Target, the arsenical resistance operon trans-acting repressor ArsD of Escherichia coli: MKMLTVFDPAMCCSTGVCGSDVDQVLVNFSADVQWLKGRGVQIERYNLAHEPMSFVENEKAKAFLEASGAEGLPLLLLDGETVMAGRYPKRAELARWFGIPLEKVGLASTSCCGGKTSCC

Starting nanobody, numbered sequentially along the chain: DVQLVESGGGLVQAGGSLRLSCAASGFTGGVIGMYWGRQAPGKGREWVSGIIVETGSTYYADSVKGRFTISRDNAKNTLYLQMNNLKPEDTALYYCARLALGGSELLYWGQGTQVTVSS

Structure prediction before any mutation:
Amino acid sequence: MKMLTVFDPAMCCSTGVCGSDVDQVLVNFSADVQWLKGRGVQIERYNLAHEPMSFVENEKAKAFLEASGAEGLPLLLLDGETVMAGRYPKRAELARWFGIPLEKVGLASTSCCGGKTSCC
Amino acid sequence: DVQLVESGGGLVQAGGSLRLSCAASGFTGGVIGMYWGRQAPGKGREWVSGIIVETGSTYYADSVKGRFTISRDNAKNTLYLQMNNLKPEDTALYYCARLALGGSELLYWGQGTQVTVSS
């Protein structure tokens, strides 16, 4: 079972303090994280503003901070191996990492029947 | 031989104010972040506030927002926590931490200063 570990840059979860126009990428990523968790994927996220201990306890995150500083974040590890730094993945990338096929939700390829209650 | 030393704790009545200081020495590399935490008797550690050096941005736990202010004086290599409108729930050992490059560790801790708020 694969685990995703995300080392986030320092951020506020509160509205208005961290700049309003940055949040769409994070909103999309947070939704994708919930989508993965609904499929039983193990995901952990750590915020540099609150959780410096978690960064130093992970050898990859510690080395990353020493080499790149906080400006290089986010850092993403899949089963402890670096898969991305400096940006957040799109849903398609996450699906690929976890071997999840991307299909249209609610638009089944089995061609939903004309009778609504018997489709599905 | 890096060192973080907190001071400024003490006994204060509810509604009062205290200013904590954290003096740093022996650090030779850059600093990523500086933090205040606290530990009340019989409870786990709680993050209180942080400042990120590169941006100067400050962050606060919800329980202290509007009452506490983190600041620093680079010339004195000192971190501060101004605590206003103190409540009995603020009673704890307050410690500072520093996320810093150039040493054998990345995260460094002080031993703490006691704050006691009486009703």

Every structure and every verdict on binding here comes from prediction, not measurement.

## Step 1: CDR2 and CDR3

The starting nanobody, the first reference, receives phenylalanine in place of Ile52, serine in place of Glu54, isoleucine in place of Leu101 and proline in place of Ser104. Predicted affinity probably falls, and the reference stays.

Phe52 reaches beyond target Ala10 to Leu48 and Ala49, while Ser54 removes a like charge near target Glu71 but only grazes it. Binder Tyr35, Trp47 and Leu107 lose some packing, which may outweigh the gains.

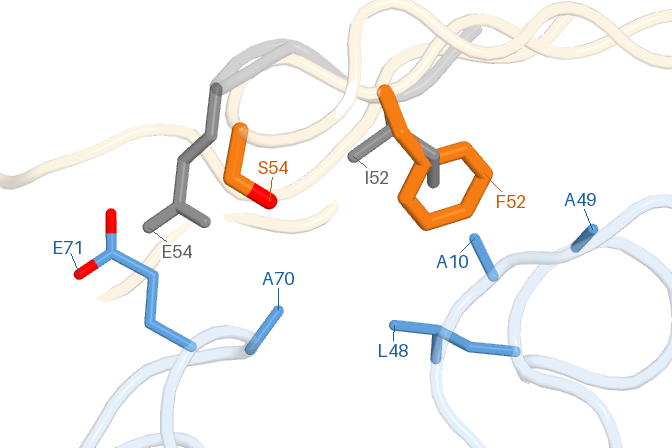
Phenylalanine and serine at binder positions 52 and 54 near target Ala10, Leu48, Ala49 and Glu71, with old side chains gray, new ones orange and target residues blue. Throughout, dashed lines are the polar contacts of just the one model drawn; the text follows the consensus of the predictions, so the two can differ.

## Step 2: positions 53, 57, 106 and 107

The binder takes proline in place of Val53, asparagine in place of Ser57, valine in place of Leu106 and glutamine in place of Leu107. This is predicted to be strongly deleterious and is dropped.

In the reference, Leu106 rests against target Val56, Lys62 and Leu65, and Leu107 against target Pro52, Met53 and Val56. The variant cannot be placed reliably, plausibly because shorter or polar side chains cover this largely hydrophobic patch poorly.

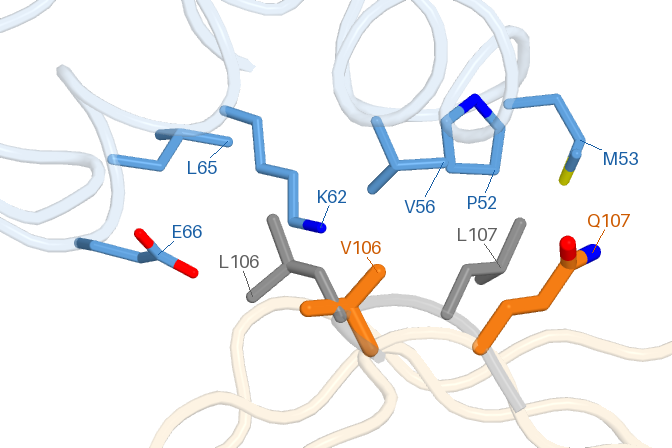
Valine and glutamine at binder positions 106 and 107, with target Met53, Val56 and Leu65.

## Step 3: two tyrosines

With isoleucine in place of both Tyr35 and Tyr59, predicted affinity falls sharply, so the tyrosines stay.

Binder Tyr35 hydrogen-bonds to the backbone of target Leu48, and Tyr59 covers target Ala10, Met11, Cys12 and Ala49. Isoleucine has neither hydroxyl nor ring, which may explain why no dependable pose emerges.

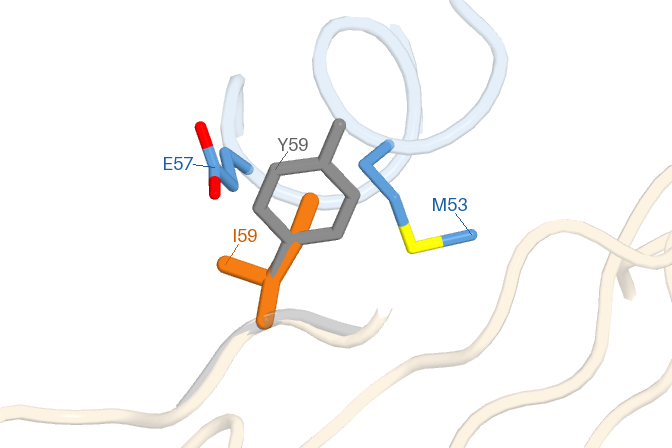
Isoleucine at binder position 59 near target Met53 and Glu57, with the old binder overlaid on the new pose.

## Step 4: positions 32, 106 and 107

Tyrosine in place of Ile32 accompanies valine in place of Leu106 and glutamine in place of Leu107. By the model, this variant is far less likely to bind, and it is discarded.

Binder Ile32 only brushes target Leu48 and Ala70. The pose becomes uncertain, as in step 2, casting suspicion on the shared leucine replacements.

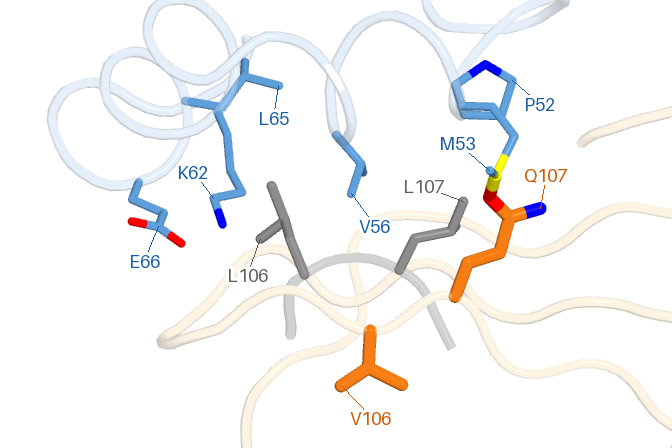
Glutamine and valine at binder positions 107 and 106, with target Pro52, Val56 and Lys62.

## Step 5: all three loops

This step puts isoleucine in place of Val31, methionine in place of Ile52, alanine in place of Val53 and threonine in place of Leu101. Predicted affinity rises, and the variant becomes the reference.

Met52 keeps target Ala10 and adds Leu48, perhaps because a flexible, unbranched chain fits better between these loops. Binder positions 31 and 53 still make no lasting contact, and 101 still skims target Leu65 and Glu66. No single replacement can be credited.

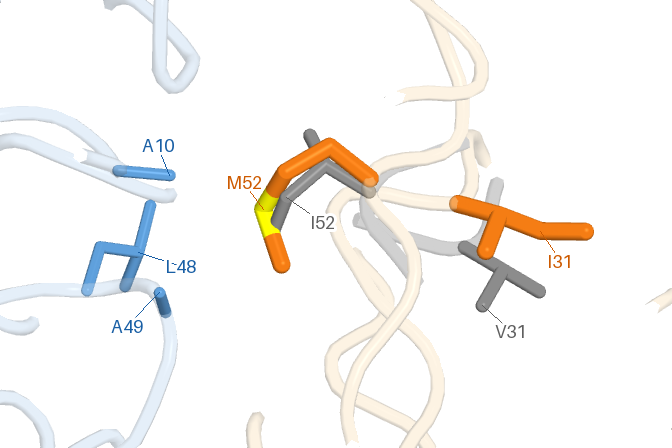
Methionine and isoleucine at binder positions 52 and 31, with target Ala10, Leu48 and Ala49.

## Step 6: positions 31, 32, 52 and 106

Alanine in place of Ile31, leucine in place of Ile32, isoleucine in place of Met52 and proline in place of Leu106 are together predicted to impair binding severely. None is kept.

No reliable pose remains. Proline constrains the backbone and probably cannot span target Val56, Lys62, Leu65 and Glu66 as Leu106 does, though the other replacements may contribute.

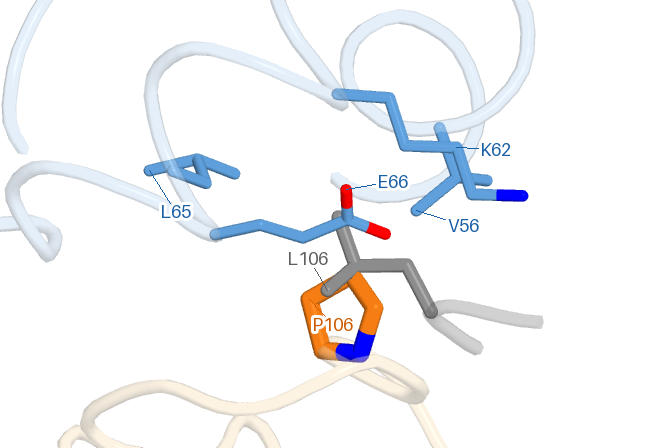
Proline at binder position 106, with target Val56, Lys62, Leu65 and Glu66.

## Step 7: CDR1 neighbors

Alanine in place of Gly33 with leucine in place of Met34 is predicted to be slightly beneficial, and both enter the reference.

Neither position engages the target steadily, before or after. Binder Tyr59 gains a hydrogen bond to the backbone of target Ala10, so the effect may be indirect, through the nanobody's own packing.

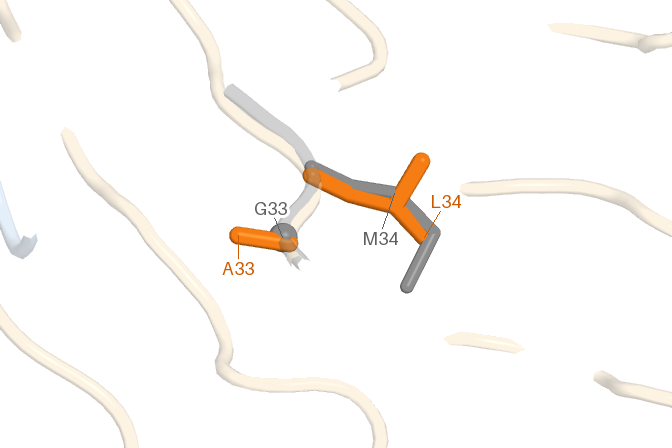
Alanine and leucine at binder positions 33 and 34, with no target residue close enough to draw.

## Step 8: positions 54 and 104

With serine in place of Glu54 and proline in place of Ser104, predicted affinity falls, and the reference stands.

Ser54 trades a like-charge pairing with target Glu71 for a hydrogen bond, while position 104 stays clear of the target. However, binder Trp47 and Tyr59 lose their bonds to the target backbone at Ala49 and Ala10. A new bond from Trp47 to target His50 apparently does not compensate.

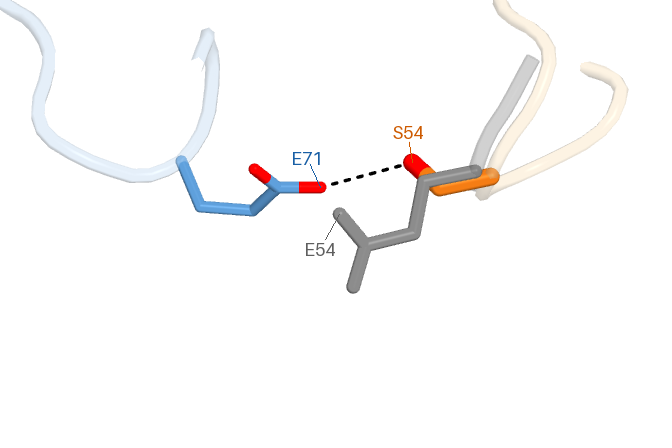
Serine at binder position 54 beside target Glu71.

## Step 9: positions 30, 103 and 104

The binder receives threonine in place of Gly30, leucine in place of Gly103 and proline in place of Ser104. The set is predicted to improve binding slightly and is carried forward.

None of the three holds a target contact. Binder Leu106 picks up target Glu66, while Tyr59 loses its bond to target Ala10. Stiffer loops might help, but the contacts do not settle the cause.

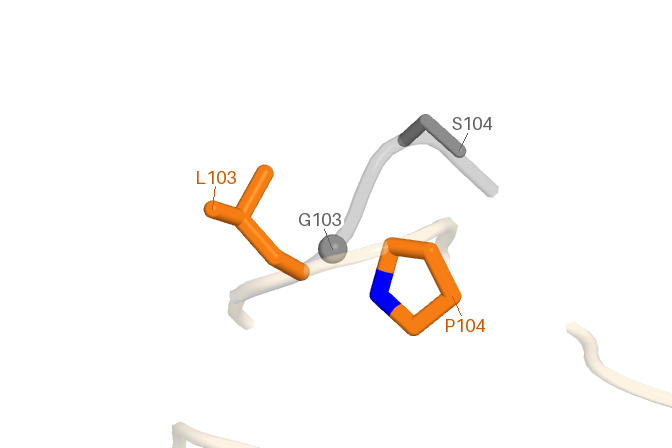
Leucine and proline at binder positions 103 and 104, with no target residue within drawing range.

## Step 10: positions 31, 32, 52 and 101

Next come alanine in place of Ile31, leucine in place of Ile32, isoleucine in place of Met52 and valine in place of Thr101. Predicted affinity drops steeply, leaving the reference unchanged.

Positions 52 and 101 still meet target Ala10 and Glu66, respectively. The cost may lie elsewhere: binder Trp47 loses its bond and packing with target Ala49, and Leu106 loses target Leu65.

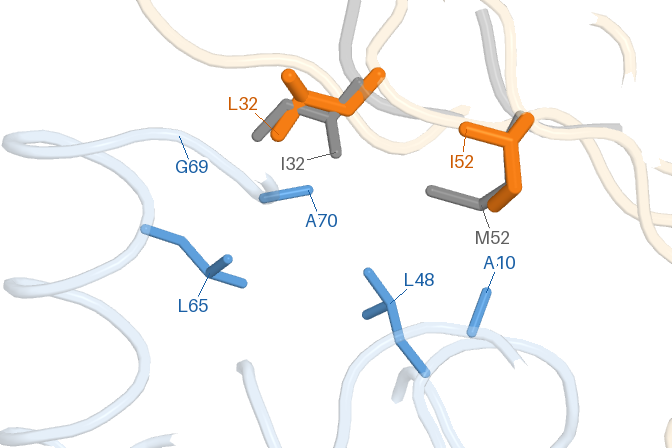
Isoleucine and leucine at binder positions 52 and 32, with target Ala10, Leu48 and Ala70.

## Step 11: a stretch of CDR3

Leucine in place of Ala100, valine in place of Thr101 and arginine in place of Gly102 make binding less likely, by the model, and are dropped.

Val101 keeps target Glu66, Arg102 adds a backbone hydrogen bond with it, and Leu100 finds no steady partner. These contacts do not explain the decline.

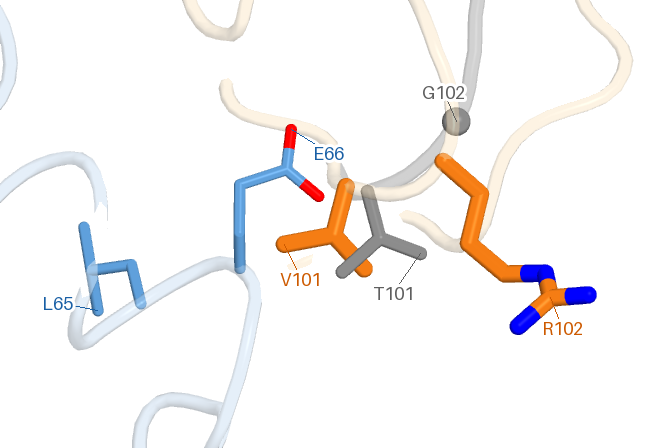
Valine and arginine at binder positions 101 and 102, with target Leu65 and Glu66.

## Step 12: two reversions

Restoring glycine in place of Ala33 and isoleucine in place of Met52 is predicted to be highly deleterious. The reference holds.

The pose shifts: position 52 moves from target Ala10 to Ala49, and binder Trp47 lets go of target Ala49 and His50, with binder Tyr35 taking over the Ala49 backbone bond. Ala33, Met52 or both may help seat the nanobody.

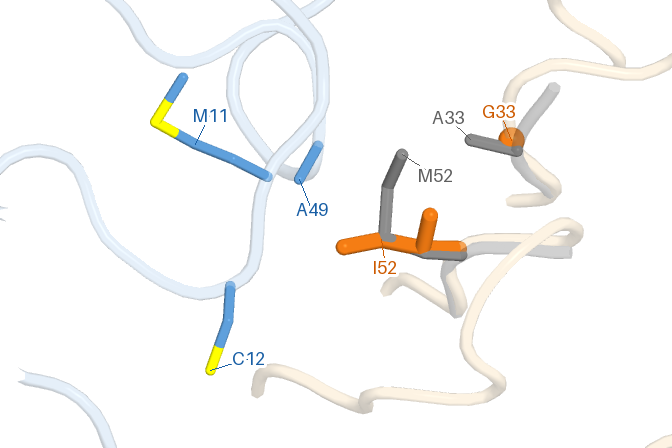
Glycine and isoleucine at binder positions 33 and 52, with target Met11, Cys12 and Ala49 and the old binder overlaid on the new pose.

## Step 13: positions 50 and 106

With leucine in place of Gly50 and glutamate in place of Leu106, predicted affinity falls far below that of the reference, which is retained.

Glu106 forms a salt bridge with target Lys62 but loses Leu65 and sits near the like-charged Glu66. Leu50 presses against target Ala10 and Ala49, possibly crowding binder Trp47, Met52 and Tyr59, which all lose contacts.

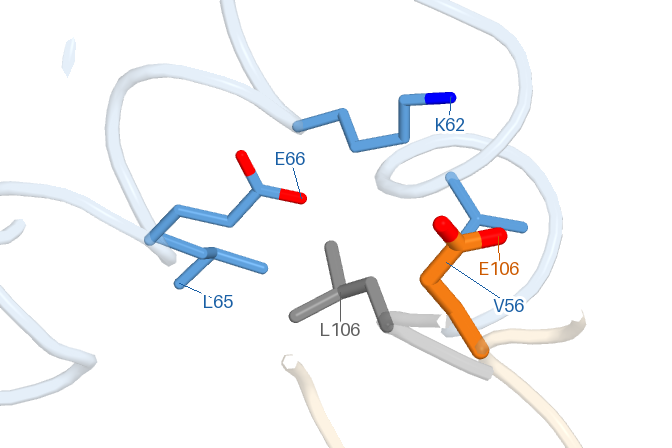
Glutamate at binder position 106, with target Val56, Lys62, Leu65 and Glu66.

## Step 14: position 52 and CDR3

Isoleucine in place of Met52 joins valine in place of Ala100, leucine in place of Thr101 and serine in place of Leu103. The combination is predicted to impair binding greatly and is set aside.

Ile52 retains target Ala10, and position 101 switches from target Glu66 to Leu65. Binder Tyr59 loses target Ala10 and Trp47 loses target Ala49, the latter echoing steps 10 and 12, which also carry Ile52.

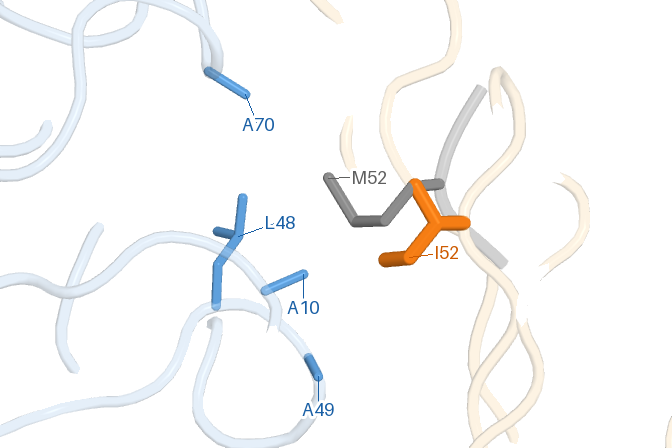
Isoleucine at binder position 52, with target Ala10, Leu48, Ala49 and Ala70.

## Step 15: positions 35, 99 and 106

Given tryptophan in place of Tyr35, tyrosine in place of Leu99 and glutamine in place of Leu106, the nanobody is much less likely to bind, by the model. Nothing carries forward.

Binder Tyr35 and Leu99 both engage target Leu48 in the reference. Extra bulk there and polarity at 106 could each hurt, but the new pose is too uncertain to tell.

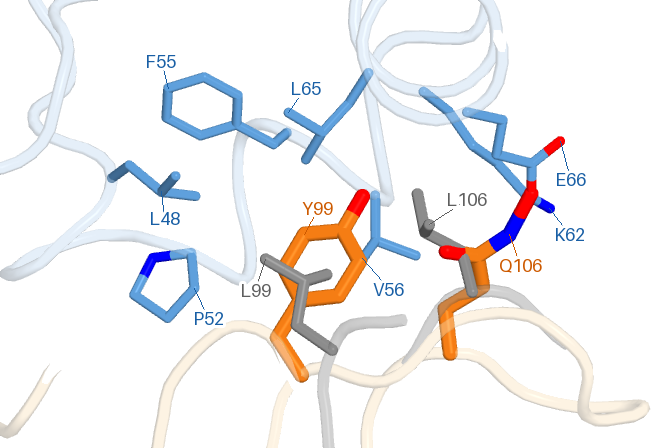
Tyrosine and glutamine at binder positions 99 and 106, with target Leu48, Val56 and Leu65.

## Step 16: positions 52 and 54

Tryptophan in place of Met52 with arginine in place of Glu54 brings a large fall in predicted affinity, and neither is kept.

Arg54 forms a salt bridge with target Glu71, and Trp52 touches target Ala10 and Ala49. Yet binder Tyr59 and Trp47 respectively lose those two partners, suggesting that the large ring displaces them.

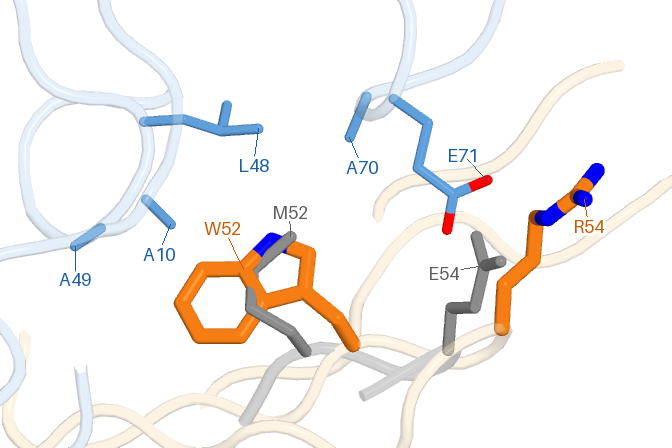
Tryptophan and arginine at binder positions 52 and 54, with target Ala10, Ala49 and Glu71.

## Step 17: positions 54 and 101

Serine in place of Glu54 with isoleucine in place of Thr101 is predicted to be roughly neutral, so the reference stays.

Contact loosens at both sites, with target Glu71 and Glu66 respectively. Relief of charge repulsion may offset the lost packing.

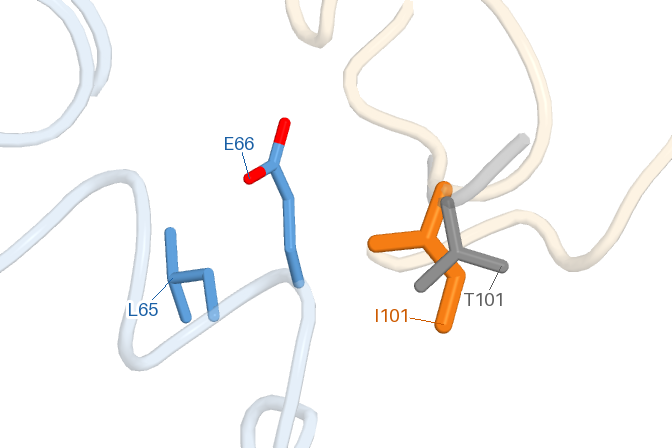
Isoleucine at binder position 101, with target Leu65 and Glu66.

## What the predictions favor

The best design combines steps 5, 7 and 9, with predicted affinity far above the start: DVQLVESGGGLVQAGGSLRLSCAASGFTGTIIALYWGRQAPGKGREWVSGIMAETGSTYYADSVKGRFTISRDNAKNTLYLQMNNLKPEDTALYYCARLATGLPELLYWGQGTQVTVSS

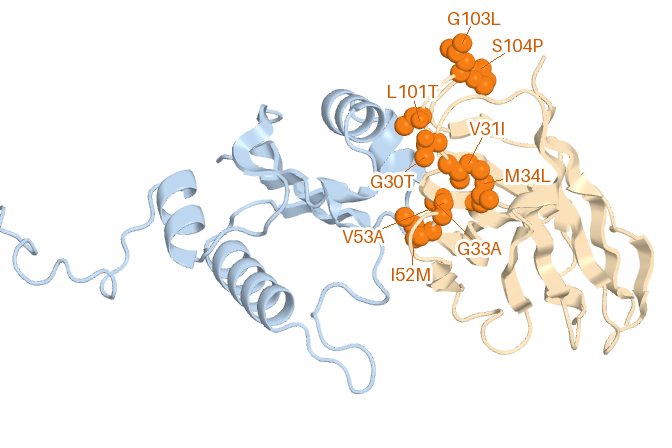
The final complex, with the target pale blue, the binder pale orange and side chains that differ from the start as orange spheres.

Its confidently modelled interface has two main parts. Against the target's loops, the predictions favor aromatic binder residues: Tyr35 and framework Trp47 hydrogen-bond to the backbone of target Leu48 and Ala49, while Tyr59 covers target Ala10 to Cys12. Against the helices, they favor hydrophobic ones: binder Leu106, Leu107 and Trp109 cover the patch around target Met53, Val56 and Leu65. Binder Leu99 meets target Leu48, and flexible Met52 meets target Ala10.

The predictions argue against shortening Leu106 or making it polar, adding bulk at binder positions 50 or 52, and returning to Ile52, although none of these replacements is tested alone. New salt bridges to target Lys62 or Glu71 do not rescue their variants, and predicted affinity falls whenever binder Trp47 loses its bond to target Ala49.